Engineer: The target is 6-carboxytetrahydropterin synthase from Phytoactinopolyspora mesophila: MSIHIDHDHMISRASTHHARRVHGHDWEVSWLPEQQLTRNKAITAMTLAEIVATKTADGGLHCDDPDWSLIDTLASELGLTGPAAVASLGA

The starting binder is a nanobody: QVQLVESGGGLAQAGGSLRLSCAASGRTSSILALAWFRQPPGKEREFVAAGFLRGGLSYYADSVKGRFTISRDNAKNTVYLQMNSLKPEDTAVYYCAAINTLGILDEEDYLYWGQGTQVTVSS

Computed backbone of the complex, before any changes:
Amino acid sequence: MSIHIDHDHMISRASTHHARRVHGHDWEVSWLPEQQLTRNKAITAMTLAEIVATKTADGGLHCDDPDWSLIDTLASELGLTGPAAVASLGA
Amino acid sequence: QVQLVESGGGLAQAGGSLRLSCAASGRTSSILALAWFRQPPGKEREFVAAGFLRGGLSYYADSVKGRFTISRDNAKNTVYLQMNSLKPEDTAVYYCAAINTLGILDEEDYLYWGQGTQVTVSS
């Protein structure tokens, strides 16, 4: 599981989602279209994408998975519930 | 209160390898990630790589992609940086740092820092 970061892009190893810097300090992430994010929120969004993609490859995210606590925490930084974030990453 | 101790620095030839260690002690349960920063001679300190202490997620600066790898020994509260295909521009003081948030690229957000270990790569 890894995320690669340069000045203008963030790329997930497991997920096809990505982040790009659009202007100034604003970022856009492919699974949150039409939203401008701070750099730290873009890192949070890419971290969620990597976690969910890895769980999907490993047989899915079960309702009793201990990582739901982390997923919920990360999603809340983006104004989402964990289930809403997972659904958006799957669309 | 977390203490970080780096080790494994030294002299290497271009194309060679080194493995850095960062041992964490104290109240480590609140720490989300350990990271490596480096300060080349006469330059500002820069992010190299970070890894979550829980799980296998790692973050890499593009300049070290494919050459450096983070690994973990949770039983020893230790994170390693395997540095392969070393280049003279990798010469720097390498610092281990600990953070409890996802501001992993911002050195000002890191709470605890090690003393630094010198890495010198000769051509």
């Amino acid at each position: 599981m890894s995320i690669h970061i340069d000045h203008d892009h963030m790329i997930s190893r497991a997920s096809t989602h990505h982040a790009r810097r659009v202007h100034g300090h604003d970022w856009e992430v492919s699974w949150l279209p039409e939203q401008q994010l701070t750099r730290n929120k873009a890192i949070t969004a890419m971290t969620l994408a990597e976690i969910v993609a890895t769980k999907t490859a490993d047989g899915g995210l079960h309702c009793d998975d201990p990582d739901w606590s982390l997923i919920d925490t990360l999603a809340s930084e983006l104004g989402l519930t964990g289930p809403a974030a997972v659904a958006s990453l799957g669309a | 209160q977390v203490q970080l101790v780096e080790s494994g620095g030294g002299l290497a030839q271009a194309g060679g390898s080194l493995r850095l260690s960062c041992a964490a002690s104290g109240r480590t349960s609140s720490i989300l990630a350990l990271a490596w920063f480096r300060q080349p001679p006469g330059k500002e300190r820069e992010f190299v790589a970070a890894g979550f202490l829980r799980g296998g997620l790692s973050y890499y600066a593009d300049s070290v992609k494919g050459r450096f790898t983070i690994s973990r020994d949770n039983a020893k509260n230790t994170v390693y940086l395997q540095m392969n295909s070393l280049k003279p521009e990798d010469t720097a003081v390498y610092y281990c740092a600990a953070i409890n948030t996802l501001g992993i690229l911002d050195e000002e957000d890191y709470l605890y820092w090690g003393q630094g270990t010198q890495v010198t790569v000769s051509s």

Where do they meet?

Analyst: All structures and binding effects here are predicted by computation, not measured in a laboratory. Numbering is sequential along each chain, not by an antibody scheme.

The binder's Ser58, Tyr60 and Asp62 form backbone hydrogen bonds along the target's N-terminal strand, at Met1, Ile3 and Ile5. Its CDR2 and CDR3 loops meet a helical target surface that includes Arg39, Ile43, Thr47 and Leu74.

Engineer: In CDR2, Gly56 grazes target Met1, while Leu57 lies against target Met1, Ser2, Ile3, Thr47 and Glu50. Does G56P/L57F push affinity up or down?

Analyst: Up, by prediction, making this the running best. Pro56 rests on target Met1, and Phe57 on Met1, Thr47 and Ile51. Binder Phe52 and Leu102 lose target Thr47 and Leu74, respectively. Proline may stiffen the loop and the ring may suit the hydrophobic surface, but their contributions can't be separated.

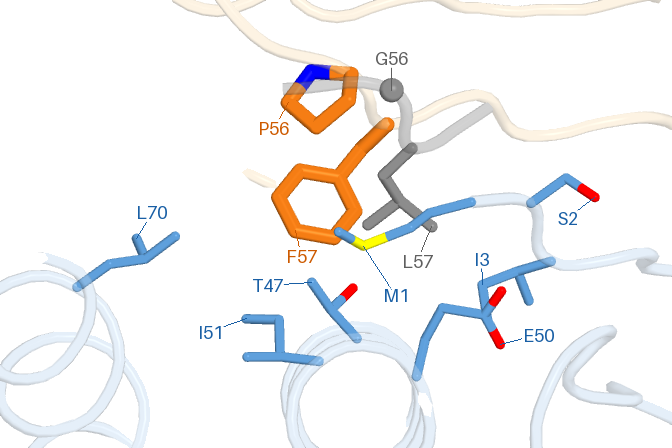
G56P/L57F near target Met1, Thr47 and Ile51, with old side chains gray, new ones orange and target residues blue. The close-ups each come from a single predicted structure, whose polar contacts are dashed; some don't hold up in repeat predictions, and the text doesn't count them.

Engineer: P56G/F57P removes that proline from target Met1 and that ring from Met1, Thr47 and Ile51. Is the effect positive, negative or null?

Analyst: Negative, as computed. Pro57 touches target Met1, Thr47 and Glu50 but not Ile51, and Gly56 makes only glancing contact. A proline at 57 probably cannot replace the ring's bulk, and the loop's shape may also suffer.

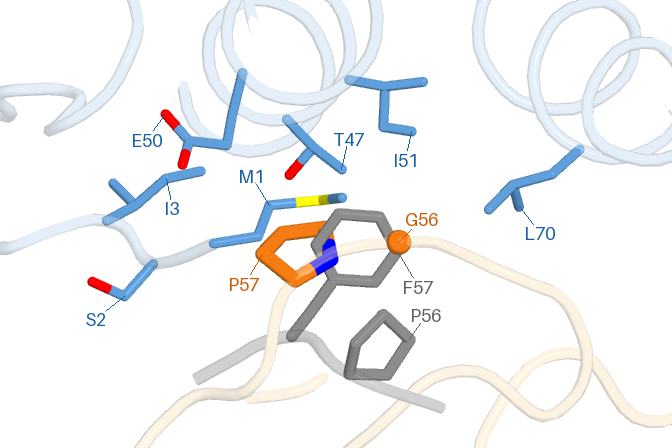
P56G/F57P beside target Met1, Thr47, Glu50 and Ile51.

Engineer: Binder Gly55 has no steady partner. How does G55Y compare with the running best?

Analyst: It is predicted to outperform it by far, and is carried forward. Tyr55 packs against target Met1, Ile51, Asp67 and Leu70 and hydrogen-bonds to Asp67. Binder Phe57 gains target Ile3, while Pro56 loosens from Met1. The tyrosine likely covers unused hydrophobic surface while offering the aspartate a polar partner.

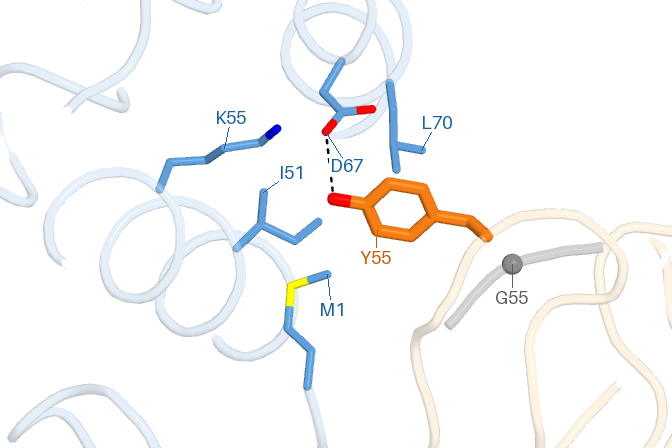
G55Y among target Met1, Ile51, Asp67 and Leu70.

Engineer: Binder Ser58 pairs its backbone with target Met1 and Ile3. Would S58T be a gain or a loss?

Analyst: A large predicted loss, with no reliable placement of the binder. Threonine's extra methyl may crowd the strand pairing, though there are no contacts to confirm that.

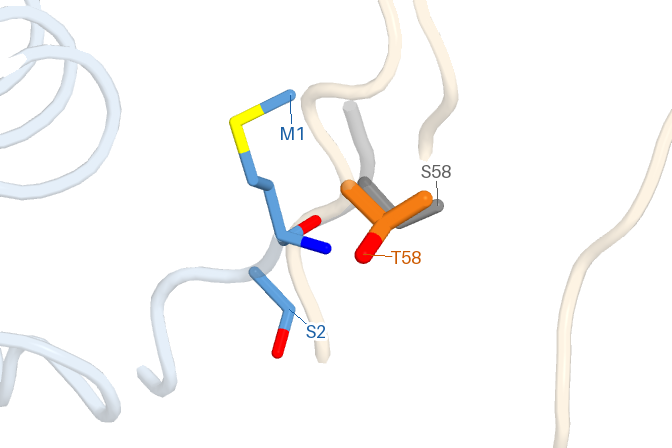
S58T laid onto the earlier design's pose, beside target Met1 and Ser2.

Engineer: Y55L replaces the ring touching target Met1, Ile51, Asp67 and Leu70. Is this mutant stronger or weaker than the running best?

Analyst: Weaker, in the model. Leu55 keeps only target Met1. Binder Pro56 gains packing and a backbone hydrogen bond there, and Leu102 gains target Thr47, but these apparently don't make up for tyrosine's reach and its bond to Asp67.

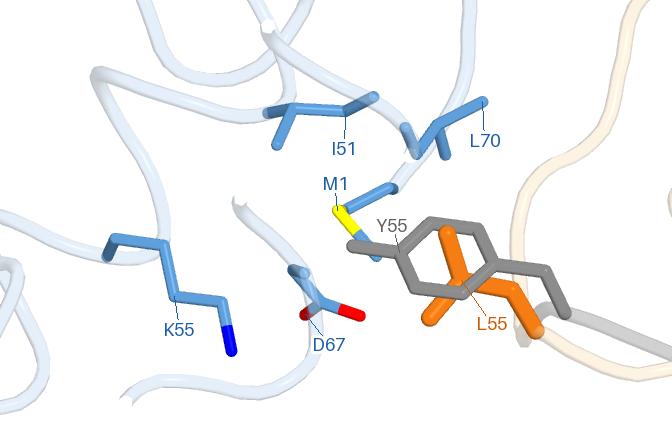
Y55L with target Met1, Ile51, Asp67 and Leu70.

Engineer: Y55R/F57V changes that same tyrosine, plus the phenylalanine lying on target Met1, Ile3, Thr47, Glu50 and Ile51. Does affinity go up or down?

Analyst: Down, the prediction says. Arg55 forms a salt bridge with target Asp67 and touches Leu70, but Val57 reaches only Met1, and binder Tyr59 loses target Ile43. Pairing charges seems insufficient to offset losing both rings.

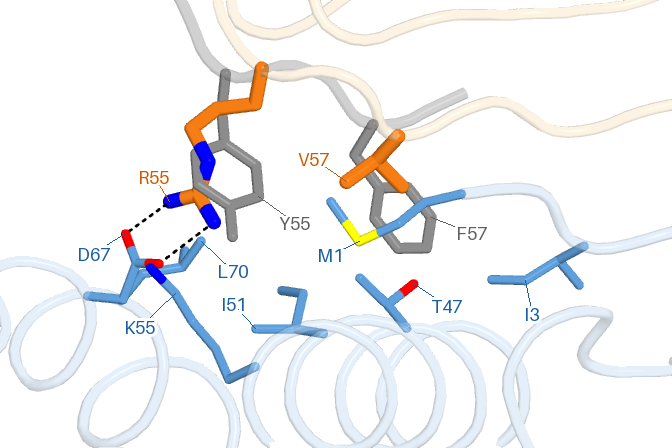
Y55R/F57V near target Met1, Ile51, Asp67 and Leu70.

Engineer: Binder Pro56 now just brushes target Met1. Binder Tyr59 contacts target Ile3, Ile5 and Ile43 and hydrogen-bonds to Thr47. Is P56L/Y59V positive, negative or null?

Analyst: Strongly negative, as predicted binding goes, and no dependable pose emerges. Valine is probably too short to bridge the target's strand and helix, though losing the proline could contribute.

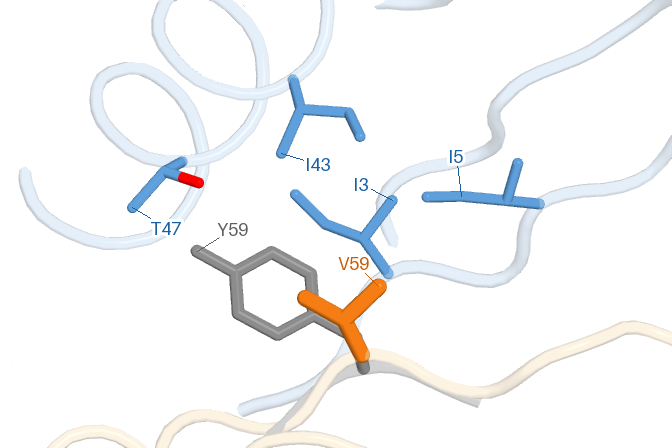
Y59V amid target Ile3, Ile5, Ile43 and Thr47.

Engineer: In CDR3, Leu102 touches target Thr44, and Leu105 touches target Ile5, Arg39 and Ile43. How does L102Y/L105W compare with the running best?

Analyst: It is expected to fall far short, and its position on the target is uncertain. One or both aromatics may be too bulky for spaces that accept leucine.

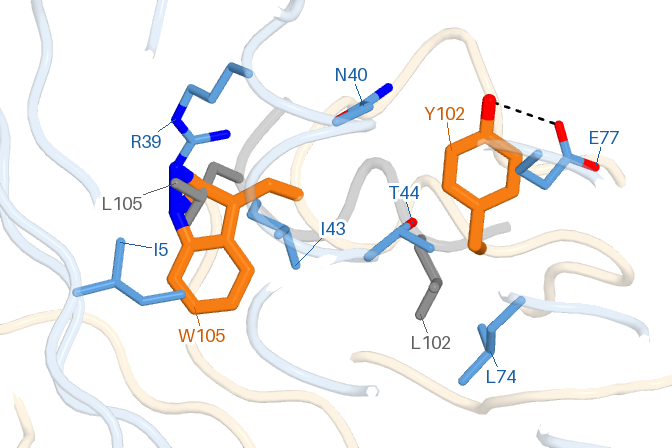
L102Y/L105W with target Ile5, Arg39, Ile43 and Thr44.

Engineer: Binder Phe57 still spans target Met1, Ile3, Thr47, Glu50 and Ile51, while Gly103 in CDR3 skims target Asn40. Would F57Y/G103S be a gain or a loss?

Analyst: A computed gain, and both swaps enter the running best. Tyr57 contacts target Met1, Ile51, Thr54, Asp67 and Leu70. It takes over the Asp67 hydrogen bond from binder Tyr55, which also leaves Met1 and Ile51. Binder Phe52, Pro56 and Tyr59 gain packing on target Leu70, Met1 and Thr47, respectively. Ser103 still only skims Asn40, so the tyrosine hydroxyl plausibly drives the rearrangement, but neither swap is isolated.

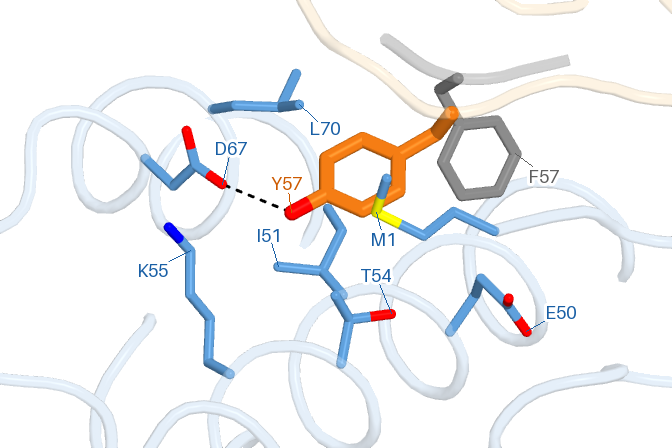
F57Y among target Met1, Ile51, Thr54, Asp67 and Leu70.

Engineer: Binder Tyr59 now lies on target Ile3, Ile5 and Thr47, still hydrogen-bonding to Thr47. Is the Y59S mutant stronger or weaker?

Analyst: Far weaker by prediction, without a trustworthy pose. This single swap suggests that a hydroxyl alone won't do: the ring likely supplies both the packing and the reach to Thr47.

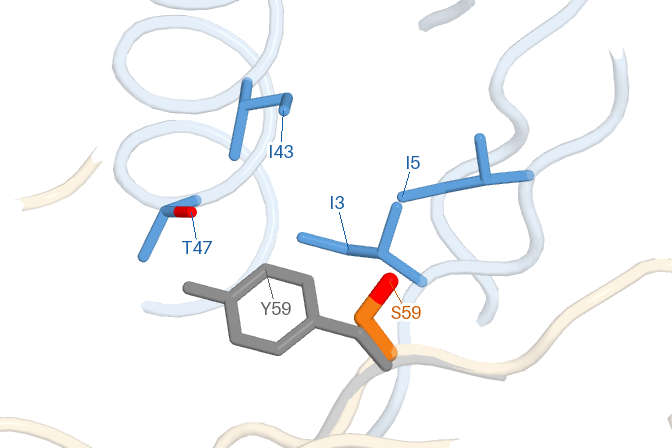
Y59S laid onto the earlier design's pose, near target Ile3, Ile5, Ile43 and Thr47.

Engineer: Y59L/D106V replaces that tyrosine and binder Asp106, which has a salt bridge to target Arg39 and a hydrogen bond to Asn40. Does affinity move up or down?

Analyst: Sharply down in the model, with no clear binding arrangement. Neither hydrophobic replacement can make the old polar bonds, which may explain it, but the cost of losing Asp106 alone is unknown.

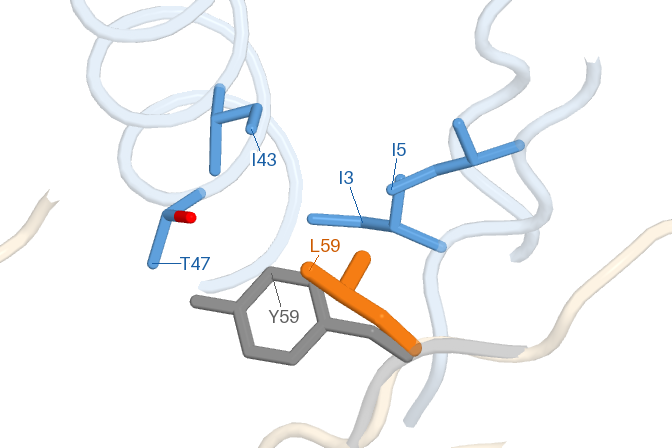
Y59L laid onto the earlier design's pose, with target Ile3, Ile5, Ile43 and Thr47.

Engineer: Binder Ser103 hardly meets target Asn40. Is the effect of S103V positive, negative or null?

Analyst: Negative, by prediction. Val103 touches target Ile43, but the binder sits differently. The branched side chain may win that contact at the expense of the overall fit.

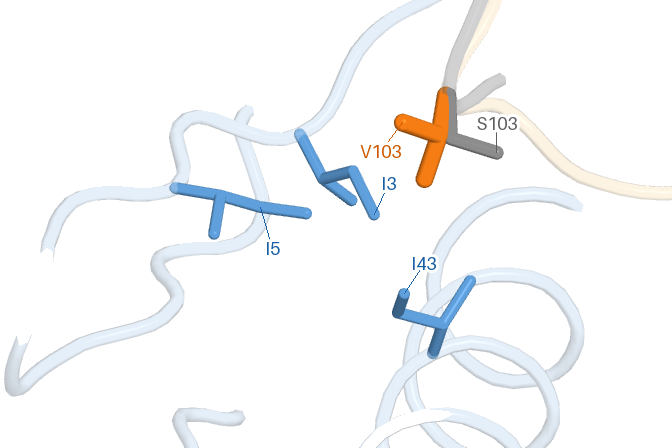
S103V with the old binder laid onto the new pose, near target Ile3, Ile5 and Ile43.

Engineer: Binder Leu102 now rests on target Thr47 and Leu74, and Leu105 on target Arg39 and Ile43. How does L102N/L105Y compare with the running best?

Analyst: Its computed affinity falls far short. Asn102 hydrogen-bonds to target Thr44, has a backbone hydrogen bond with Glu77 and touches Leu74. Tyr105 meets target Ile5 and Ile43. However, binder Tyr57 loses target Thr54, while target Ile5 loses Tyr59's packing and Tyr60's backbone bond. Disturbed strand pairing probably outweighs the new bonds.

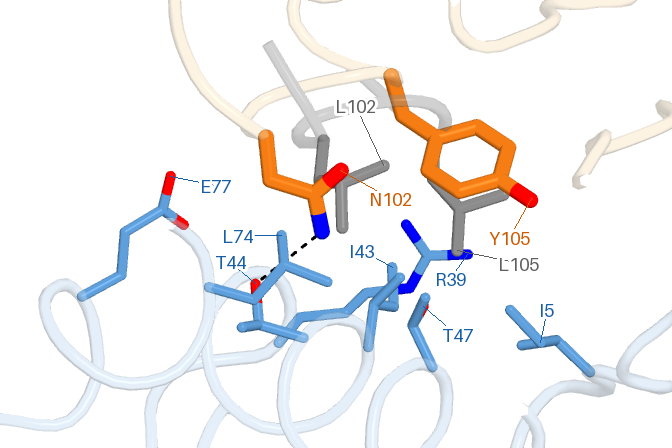
L102N/L105Y beside target Ile5, Ile43, Thr44, Leu74 and Glu77.

Engineer: Binder Tyr55 leans on target Asp67 and Leu70, and Ser103 remains at the fringe of target Asn40. Would Y55F/S103M be a gain or a loss?

Analyst: A large modelled loss. Phe55 keeps both partners and Met103 settles against Asn40. Binder Leu105 gains target Ile5, and Leu102 loses target Thr47. These modest changes don't explain so large a drop.

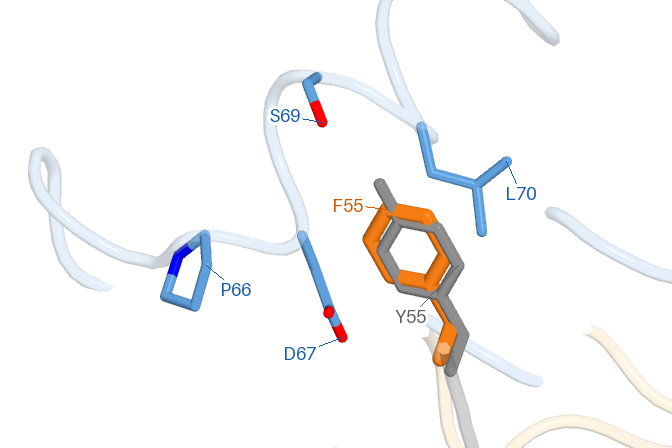
Y55F near target Pro66, Asp67, Ser69 and Leu70.

Engineer: Binder Pro56 sits on target Met1. Binder Tyr57 covers target Met1, Ile51, Thr54 and Leu70 and bonds to Asp67. Is P56A/Y57V stronger or weaker?

Analyst: Much weaker, as modelled. Ala56 scarcely reaches Met1, and Val57 retains only Met1 and Ile51. Binder Leu105 gains target Ile5, but Phe52 loses target Leu70, and Tyr59 and Leu102 stop packing against target Thr47. The smaller residues seem to loosen their neighbours' fit too.

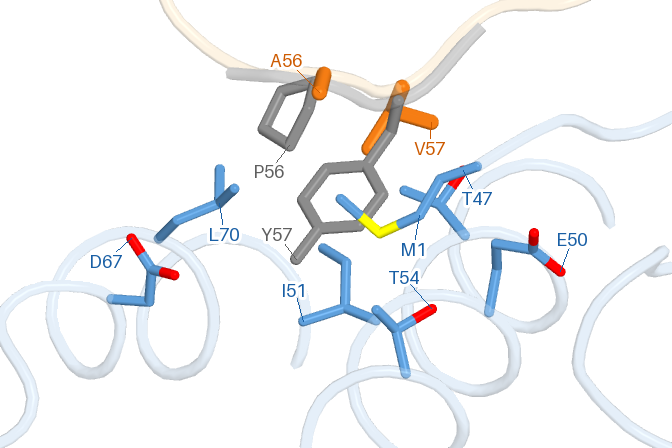
P56A/Y57V with target Met1, Ile51, Thr54, Asp67 and Leu70.

Engineer: Y55H/Y57F changes both tyrosines contacting target Asp67 and Leu70. Does it push affinity up or down?

Analyst: Far down, by prediction. His55 touches only Leu70, and Phe57 shifts to target Met1, Ile3, Thr47 and Glu50. The same neighbouring contacts with Leu70 and Thr47 disappear, although binder Leu102 and Leu105 gain target Thr44 and Ile5. Neither new ring engages Asp67, which likely contributes.

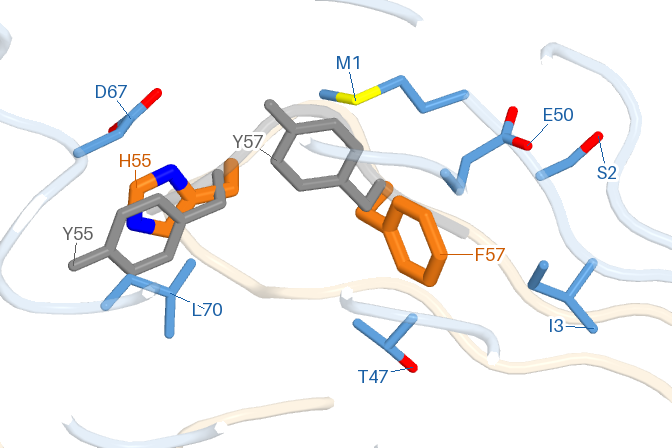
Y55H/Y57F among target Met1, Thr47, Glu50, Asp67 and Leu70.

Engineer: Which design is best overall?

Analyst: G55Y/G56P/L57Y/G103S, with a confidently modelled interface and predicted binding far better than the start: QVQLVESGGGLAQAGGSLRLSCAASGRTSSILALAWFRQPPGKEREFVAAGFLRYPYSYYADSVKGRFTISRDNAKNTVYLQMNSLKPEDTAVYYCAAINTLSILDEEDYLYWGQGTQVTVSS

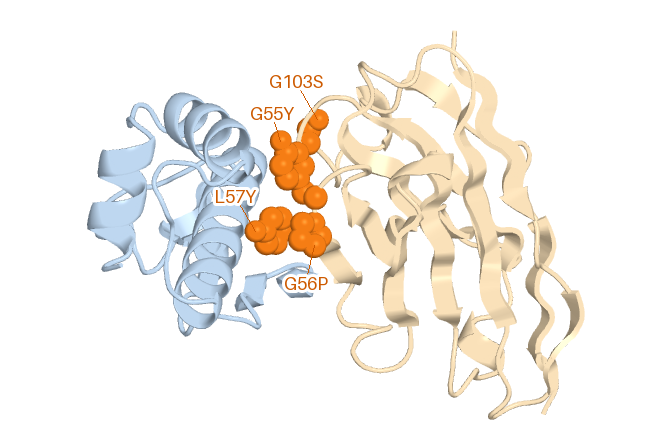
The whole final complex, target pale blue and binder pale orange, with side chains that differ from the start as orange spheres.

Engineer: What does this target want from a binder?

Analyst: The predictions favor backbone pairing with its N-terminal strand through binder Ser58, Tyr60 and Asp62, with Tyr59 bridging to target Thr47. They favor tyrosines at 55 and 57, flanking Pro56, to cover the target's Met1, Ile51 and Leu70 patch and give Asp67 a hydrogen bond. In CDR3, the favored design keeps leucines at 102 and 105, Ile104 on target Ile43, a small residue at 103, and Asp106 opposite target Arg39.

They argue against threonine at 58, smaller side chains at 55, 57 or 59, and added bulk at 103. Aromatics at 105 also fare badly, though they appear only alongside swaps at 102.